# Side-chain replacements in an Fv designed against an HPr family protein

The target is an HPr family phosphocarrier protein from Eubacteriales.

Target sequence: MIKVPVNFKRTEDAVEFVKIANEYPFQMDLASGSRIVDAKSLLGTIAISQAEGLSLRIYSNPSPSTEQLLNAMQNYL

Starting Fv, numbered sequentially along each chain: VH: QVQLVQSGAEVKKPGSSVKVSCKASGGTFKFGGSSWVRQAPGQGLEYLGWINTLIEMEKYNEKFKGRVTITADKSTSTAYMELSSLRSEDTAVYYCARLGAYTRRNKDTQFYWGQGTMVTVSS VL: DVVMTQSPLSLPVTLGQPASISCRSSQSLLDGNGDIYLYWFQQRPGQSPRRLIYKGSNRASGVPDRFSGSGSGTDFTLKISRVEAEDVGVYYCMQYLQYPLTFGQGTKLEIK

This is the structural model for those sequences.
């Protein structure tokens, strides 16, 4: 599992973030404390987007594809 | 757009260590992993290991376990590979490589290679 | 680890003639989206590797259209439709589906 901090400056960032997440076959969650939502869910991502201590969890071993994903999400990391 | 510039050639004695640097210029050092490979004279490419400082992870080829250390300095955009207890069979060109930027607008994933660093191990 | 096997290891070719290089992987290089994680690259003597083909069949920027890649899950081919003098060098396949990155043995292309 890969875990990285996430920061959304604006709620509308969730739209692009979810589009990127849906381009990859990995299971992914956004988490803040005990709150966990599917990172591929637009509504879930919006709901958690302004939470403190937000992190992305990627349920995969590190791979070139996970690096491409993280690079594509660089504006939110 | 990413350029990888490696430190210069080195001549080392058996039993010593070498540390090769790889400085990235242009945009994406934080978000990509740095891989290290080597090529002995007349041989193919051999993977040494990888580091990614964003996710704070590193992995090494088991063949080199205990002899290779890969580190990075985000403030200078520089990755390092150190190989200890050098042997004559460690004579090779050492390369750093990085997978480049990938965005929704730029889907052409590029591998960037450093120019290579010749390390010669001889008595 | 994914084992990559190239053939031939030596490929003498007459200028202007086609060349074909094969690469086989020990496991499928498809991801969950059906994308192929195979690179082809060229290395001239004393130079760093130059990317030719990514994702099995896509030419990298600046690569002439005489280079083409094809293949499926475990069997891949690099073709040069008309070999030119500048094509001399060693050609490698590399899988990048997973770490460690692994490479074929290389195919040395020479003009005979």
């Amino acid at each position: 599992m890969i875990k990285v901090p996430v920061n959304f400056k604006r709620t509308e960032d969730a739209v692009e973030f979810v589009k990127i997440a849906n381009e990859y076959p990995f299971q992914m969650d956004l988490a803040s404390g005990s709150r966990i939502v599917d990172a591929k869910s637009l509504l879930g991502t919006i709901a958690i987007s302004q939470a403190e201590g937000l992190s992305l969890r990627i349920y995969s071993n590190p791979s070139p594809s996970t690096e491409q994903l993280l690079n594509a999400m660089q504006n939110y990391l | 757009q990413v350029q990888l510039v490696q430190s210069g050639a080195e001549v080392k004695k058996p039993g010593s260590s070498v540390k090769v640097s790889c400085k990235a210029s242009g945009g994406t050092f934080k978000f990509g992993g740095s891989s290290w490979v080597r090529q002995a004279p007349g041989q193919g490419l051999e993977y040494l290991g990888w580091i990614n400082t964003l996710i704070e992870m590193e992995k090494y080829n088991e063949k080199f376990k205990g002899r290779v250390t890969i580190t990075a300095d985000k403030s200078t955009s520089t990755a390092y590979m150190e190989l200890s207890s050098l042997r004559s069979e460690d004579t090779a060109v050492y390369y750093c490589a990085r997978l480049g930027a990938y965005t929704r607008r730029n889907k052409d994933t590029q591998f960037y290679w450093g120019q290579g660093t010749m390390v010669t191990v001889s008595s | 680890d994914v084992v990559m096997t190239q053939s031939p290891l030596s490929l003498p070719v007459t200028l202007g003639q086609p060349a074909s290089i094969s690469c086989r992987s020990s496991q499928s290089l498809l991801d969950g989206n059906g994308d192929i994680y195979l690179y082809w690259f060229q290395q001239r003597p004393g130079q760093s590797p130059r990317r030719l083909i990514y994702k099995g069949s896509n030419r990298a920027s600046g690569v002439p259209d005489r280079f083409s890649g094809s293949g499926s899950g475990t069997d891949f081919t690099l073709k040069i439709s008309r070999v030119e003098a500048e094509d001399v060098g060693v050609y490698y396949c590399m899988q990048y589906l997973q770490y460690p990155l692994t490479f074929g043995q290389g195919t040395k292309l020479e003009i005979k």

All structures and outcomes here are computed predictions, not measurements.

## Step 1: VH Y102V

VH Y102 in CDR-H3 rests against target Q68 and A72. With valine, computed binding is essentially unchanged, and the starting design remains the current lead. Valine still reaches Q68 but not A72, suggesting that the ring is dispensable.

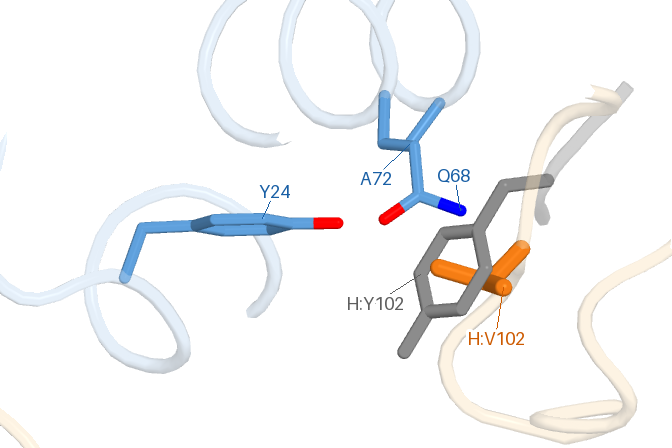
VH Y102V with target Y24, Q68 and A72, showing the old side chain in gray, the new in orange and target residues in blue. Here and below, any dashes link polar atoms that lie close in one sampled model; the description keeps to bonds found in a majority of the models.

## Step 2: VH R104K

VH R104 in CDR-H3 lies along target E16, K19 and I20, forming salt bridges with E16 and E23. The modelled interface improves with lysine, and this design becomes the current lead. Lysine contacts target E23 and makes a backbone hydrogen bond to it. VH L99 gains a backbone hydrogen bond to target N71, and VH A101 meets target N71 and A72. Since the charge is conserved, the benefit probably comes from how the loop settles.

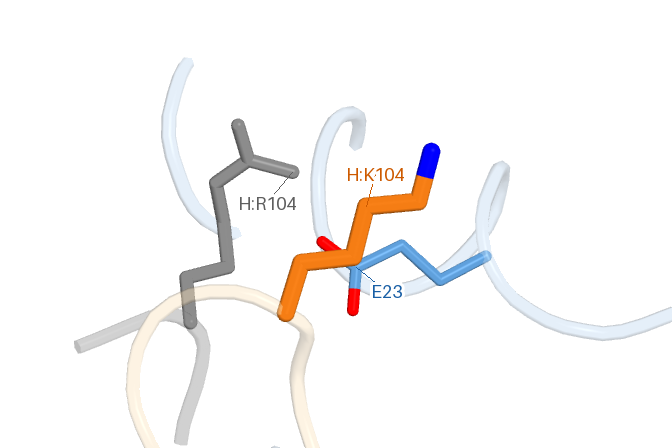
VH R104K with target E23, the old binder superimposed on the new pose.

## Step 3: VH G33I

VH G33 in CDR-H1 makes a backbone hydrogen bond to target E67. The isoleucine variant is about as likely to bind, by the model, and is not kept. The bond survives and the side chain touches E67, apparently adding little.

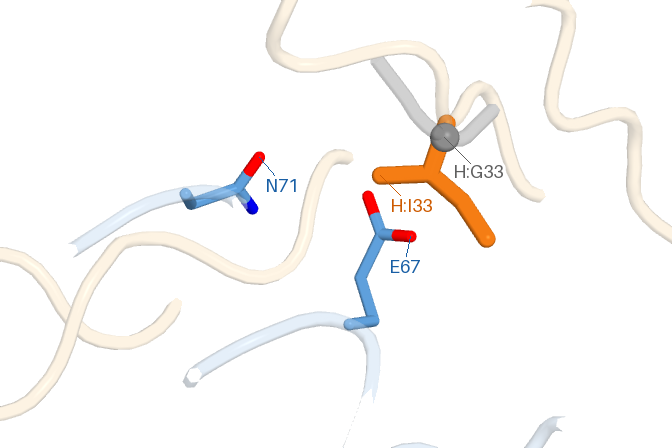
VH G33I with target E67 and N71.

## Step 4: VH Y102D

In the current lead, VH Y102 touches target Q68 and has a backbone hydrogen bond to target Y24. Computed binding holds level with aspartate, so tyrosine stays. Both contacts persist, again suggesting that no ring is needed.

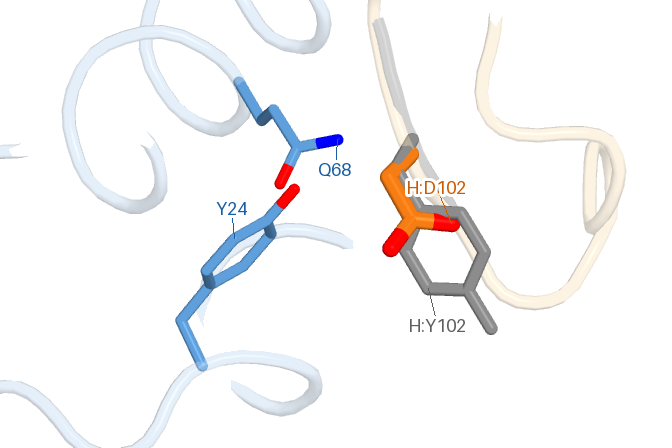
VH Y102D with target Y24 and Q68.

## Step 5: VH K104Y and VL Y99E

VH K104 engages target E23, while VL Y99 in CDR-L3 covers target P62, S63 and P64 and hydrogen-bonds to E67. With both replaced, computed binding drops sharply, and the pair is discarded. The model cannot place this binder reliably, so there are no new contacts to read. Losing a positive charge near target E23 and adding a negative one near E67 could both hurt, but their effects are not separated.

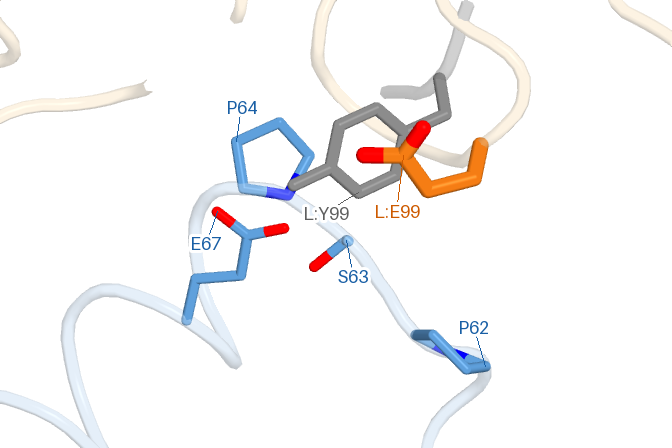
VL Y99E with target P62, S63, P64 and E67.

## Step 6: VL Q98M

VL Q98 in CDR-L3 only grazes target P64. Methionine leaves the modelled interface much as it was and is not adopted. Its contact is just as faint, as expected of a peripheral position.

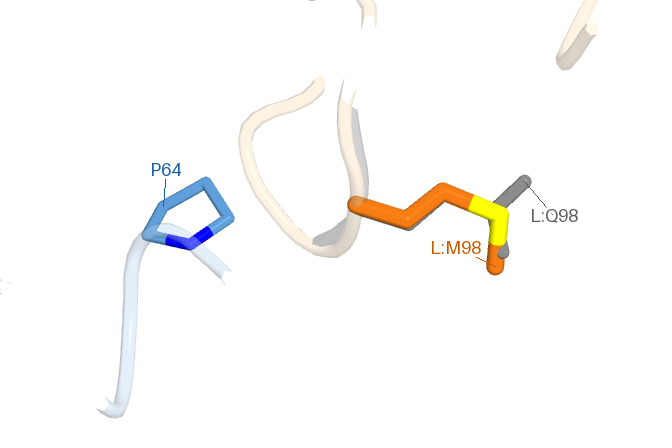
VL Q98M with target P64.

## Step 7: VH L99G and VL Y99F

The side chain of VH L99 in CDR-H3 sits against target P64 and Q68. VL Y99 spans target P62 to P64 and bonds to E67. The double replacement is far less likely to bind, by the model, and the current lead stands. Glycine keeps the backbone bond to target N71 but loses leucine's packing, while phenylalanine keeps the ring contacts but loses the E67 bond. A cavity, a looser loop or the missing hydroxyl could each contribute.

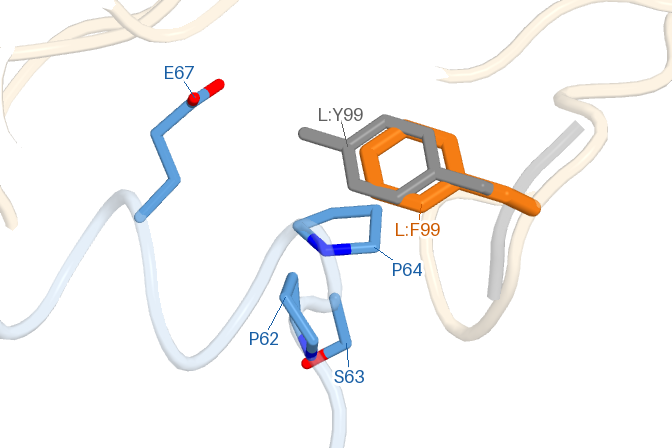
VL Y99F with target P62, S63, P64 and E67.

## Step 8: VH F29L and VH L99V

VH F29 in CDR-H1 has no consistent target contact, whereas VH L99 leans on target P64 and Q68. Computed binding hardly moves, and neither replacement is kept. VH L29 stays off the target, and valine preserves the leucine's contacts and adds target E67. A smaller branched hydrophobe seems able to fill this space.

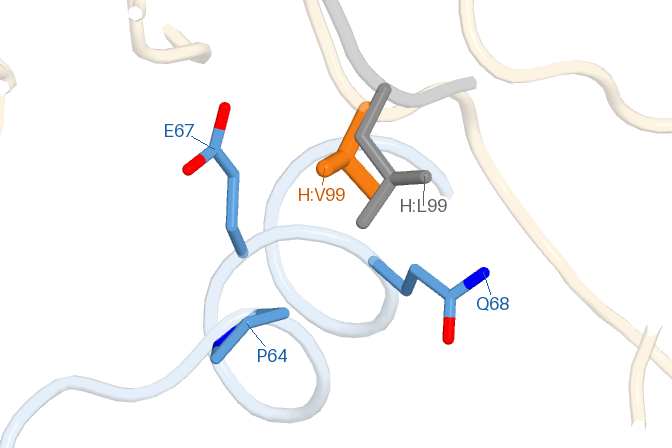
VH L99V with target P64, E67 and Q68.

## Step 9: VH T103K and VH K104D

In CDR-H3, VH T103 touches target I20 and VH K104 meets target E23. The modelled interface deteriorates, so both replacements are dropped. Neither new residue holds a target contact, and the loop loses its backbone bonds to target N71 and Y24 and its contact with A72. Repulsion between aspartate and target E23 is plausible, though VH T103K may share the blame.

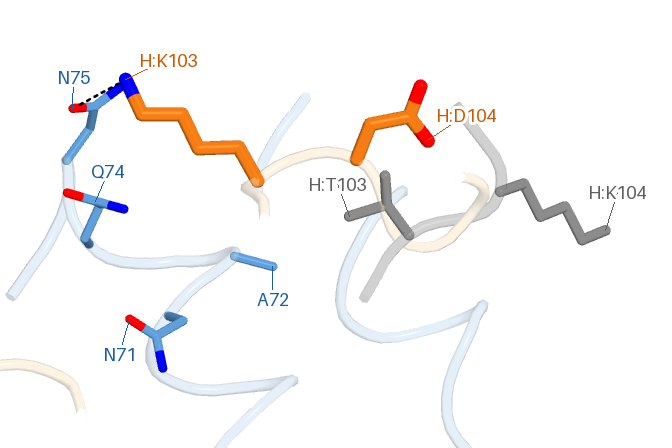
VH T103K and K104D with target N71, A72, Q74 and N75, the old binder superimposed on the new pose.

## Step 10: VH Y102P

Proline replaces VH Y102, which contacts target Y24 and Q68. Computed binding goes down, and tyrosine is retained. Proline touches target Q68 and A72, but the loop's backbone bonds to Y24 and N71 disappear, and new contacts elsewhere do not compensate. Since valine and aspartate are tolerated, proline's constrained backbone and missing amide hydrogen are the likely problem.

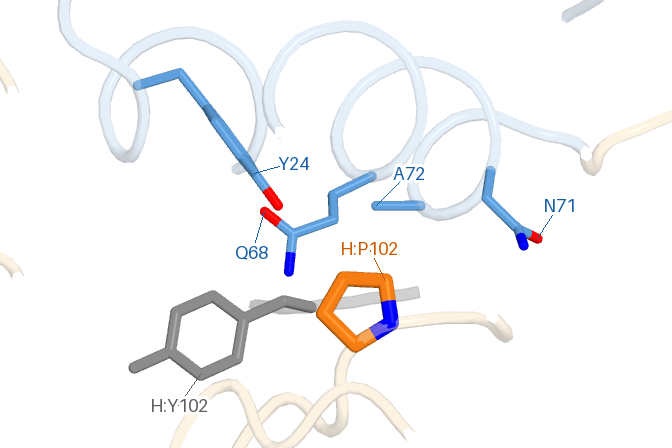
VH Y102P with target Y24, Q68, N71 and A72.

## Step 11: VH L54R

VH L54 in CDR-H2 brushes target V4, L70 and L77. Arginine makes no appreciable difference to computed binding and is set aside. It fits more closely against L70 and L77, but VH W50 loses contact with target P62, perhaps cancelling the gain.

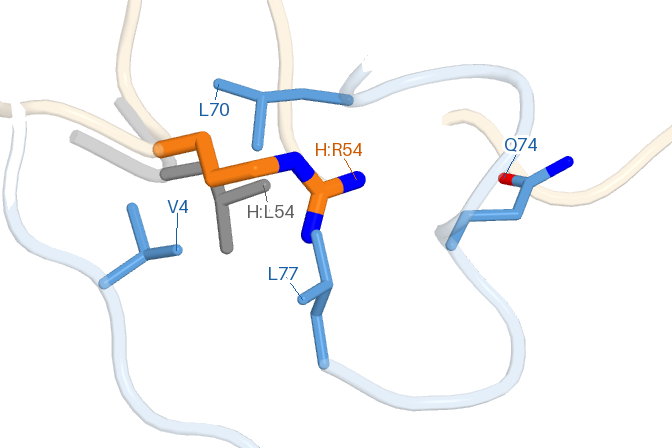
VH L54R with target V4, L70, Q74 and L77.

## Step 12: VH G100K

VH G100 in CDR-H3 lightly touches target Q68 and N71. With lysine, the Fv is less likely to bind, by the model, so glycine stays. The new side chain finds no stable partner. Although VH K104 gains a salt bridge to target E16, VH L99 and A101 lose their hold on target N71 and A72, suggesting that bulk here displaces the loop.

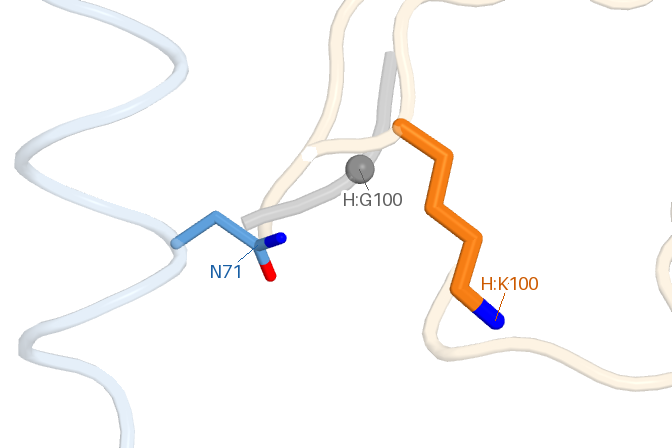
VH G100K with target N71.

## Step 13: VH K104H

VH K104, resting on target E23, becomes histidine. The modelled interface deteriorates, leaving the current lead in place. Histidine hydrogen-bonds to target K19 and E23, but the N71 and A72 contacts gained in step 2 vanish. As with arginine, local polar bonds appear to matter less than the seating of the loop.

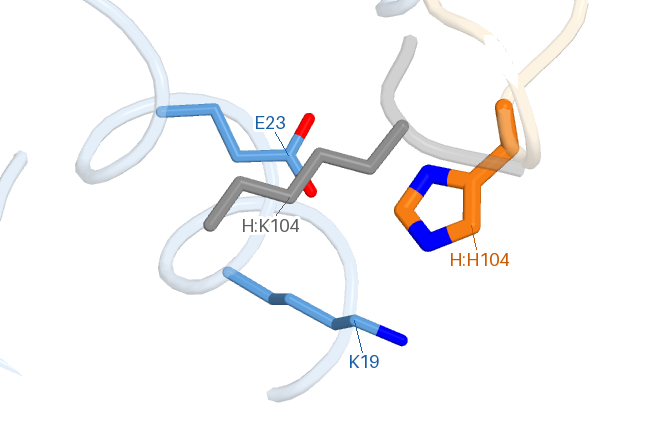
VH K104H with target K19 and E23, the old binder superimposed on the new pose.

## Step 14: VH G32L

VH G32 in CDR-H1 makes no lasting contact with the target. Computed binding goes up with leucine, and this design becomes the current lead. Leucine also stays off the target, so its effect is probably indirect, perhaps through loop shape. VH N52 and VH R98 gain hydrogen bonds to target E67 and N71, respectively, while VH G33 and VL Y99 lose theirs to E67. The tyrosine's bond therefore seems dispensable in this setting.

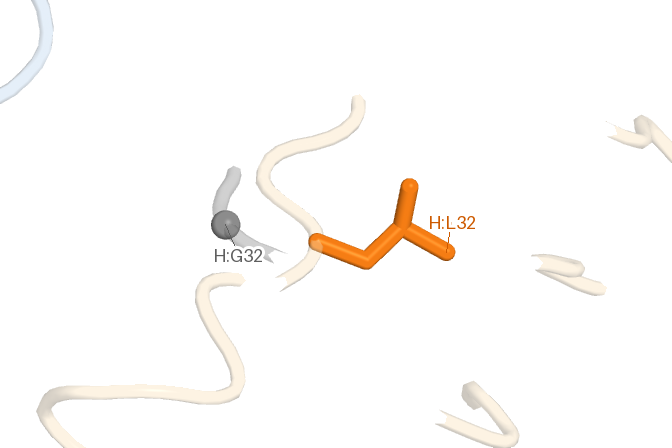
VH G32L, with no target residue near enough to draw.

## Step 15: VH M57A and VH T109D

VH M57 in CDR-H2 lies against target P62, and VH T109 in CDR-H3 now has no consistent target contact. The modelled interface improves, and both replacements are carried forward. Alanine gives up the P62 contact, aspartate and VL K55 both hydrogen-bond to target Q68, and VH R98 loses its bond to target N71. Better pairing of the Q68 amide may explain the gain, but neither replacement is tested alone.

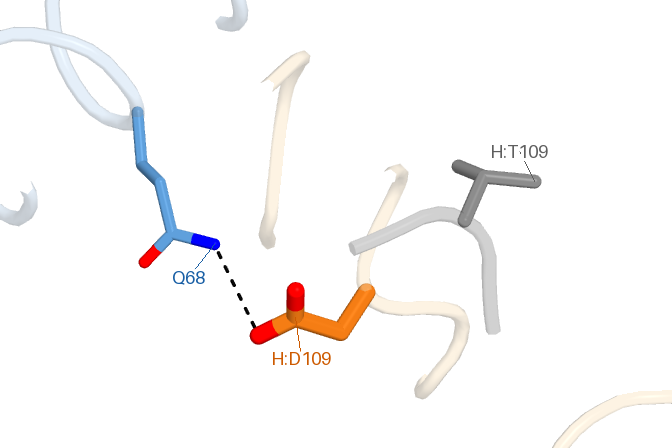
VH T109D with target Q68.

## Final design: VH G32L, M57A, R104K and T109D

The best design overall is the step 15 lead: VH: QVQLVQSGAEVKKPGSSVKVSCKASGGTFKFLGSSWVRQAPGQGLEYLGWINTLIEAEKYNEKFKGRVTITADKSTSTAYMELSSLRSEDTAVYYCARLGAYTKRNKDDQFYWGQGTMVTVSS VL: DVVMTQSPLSLPVTLGQPASISCRSSQSLLDGNGDIYLYWFQQRPGQSPRRLIYKGSNRASGVPDRFSGSGSGTDFTLKISRVEAEDVGVYYCMQYLQYPLTFGQGTKLEIK

Its interface is confidently predicted, and by the model it is far more likely to bind than the starting Fv.

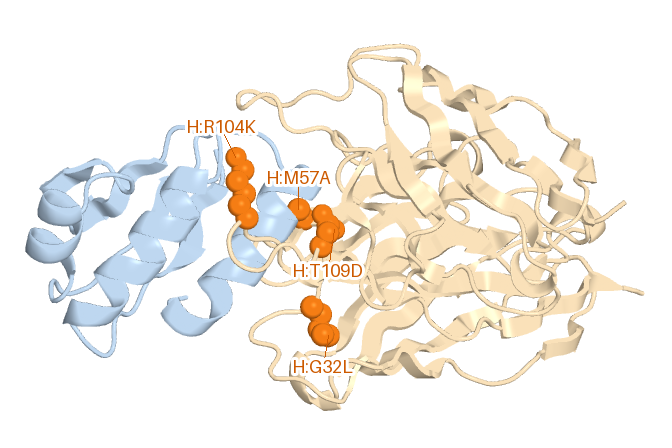
The final complex, with the target in pale blue, the binder in pale orange and side chains changed from the start as orange spheres.

## What the predictions favor

The interface centers on target P62 to A72. The predictions favor aromatic and aliphatic side chains over target P62 and P64, supplied by VH W50, I55 and L99 and by VL Y96 and Y99. They also favor polar partners for the adjoining helix: VH N52 for target E67, and VH D109 and VL K55 for target Q68.

CDR-H3 does best with backbone bonds to target N71, Y24 and E23. Among the residues tried, that means leucine or valine at VH 99, glycine at VH 100, a residue other than proline at VH 102 and lysine at VH 104. Leucine at VH 32 helps without touching the target, whereas extra contact at VH 33 or 54 brings no clear gain.

The predictions disfavor replacements that unseat CDR-H3, even when they add a salt bridge or hydrogen bond. Most strongly disfavored are the two pairs that replace VL Y99 together with VH L99 or VH K104.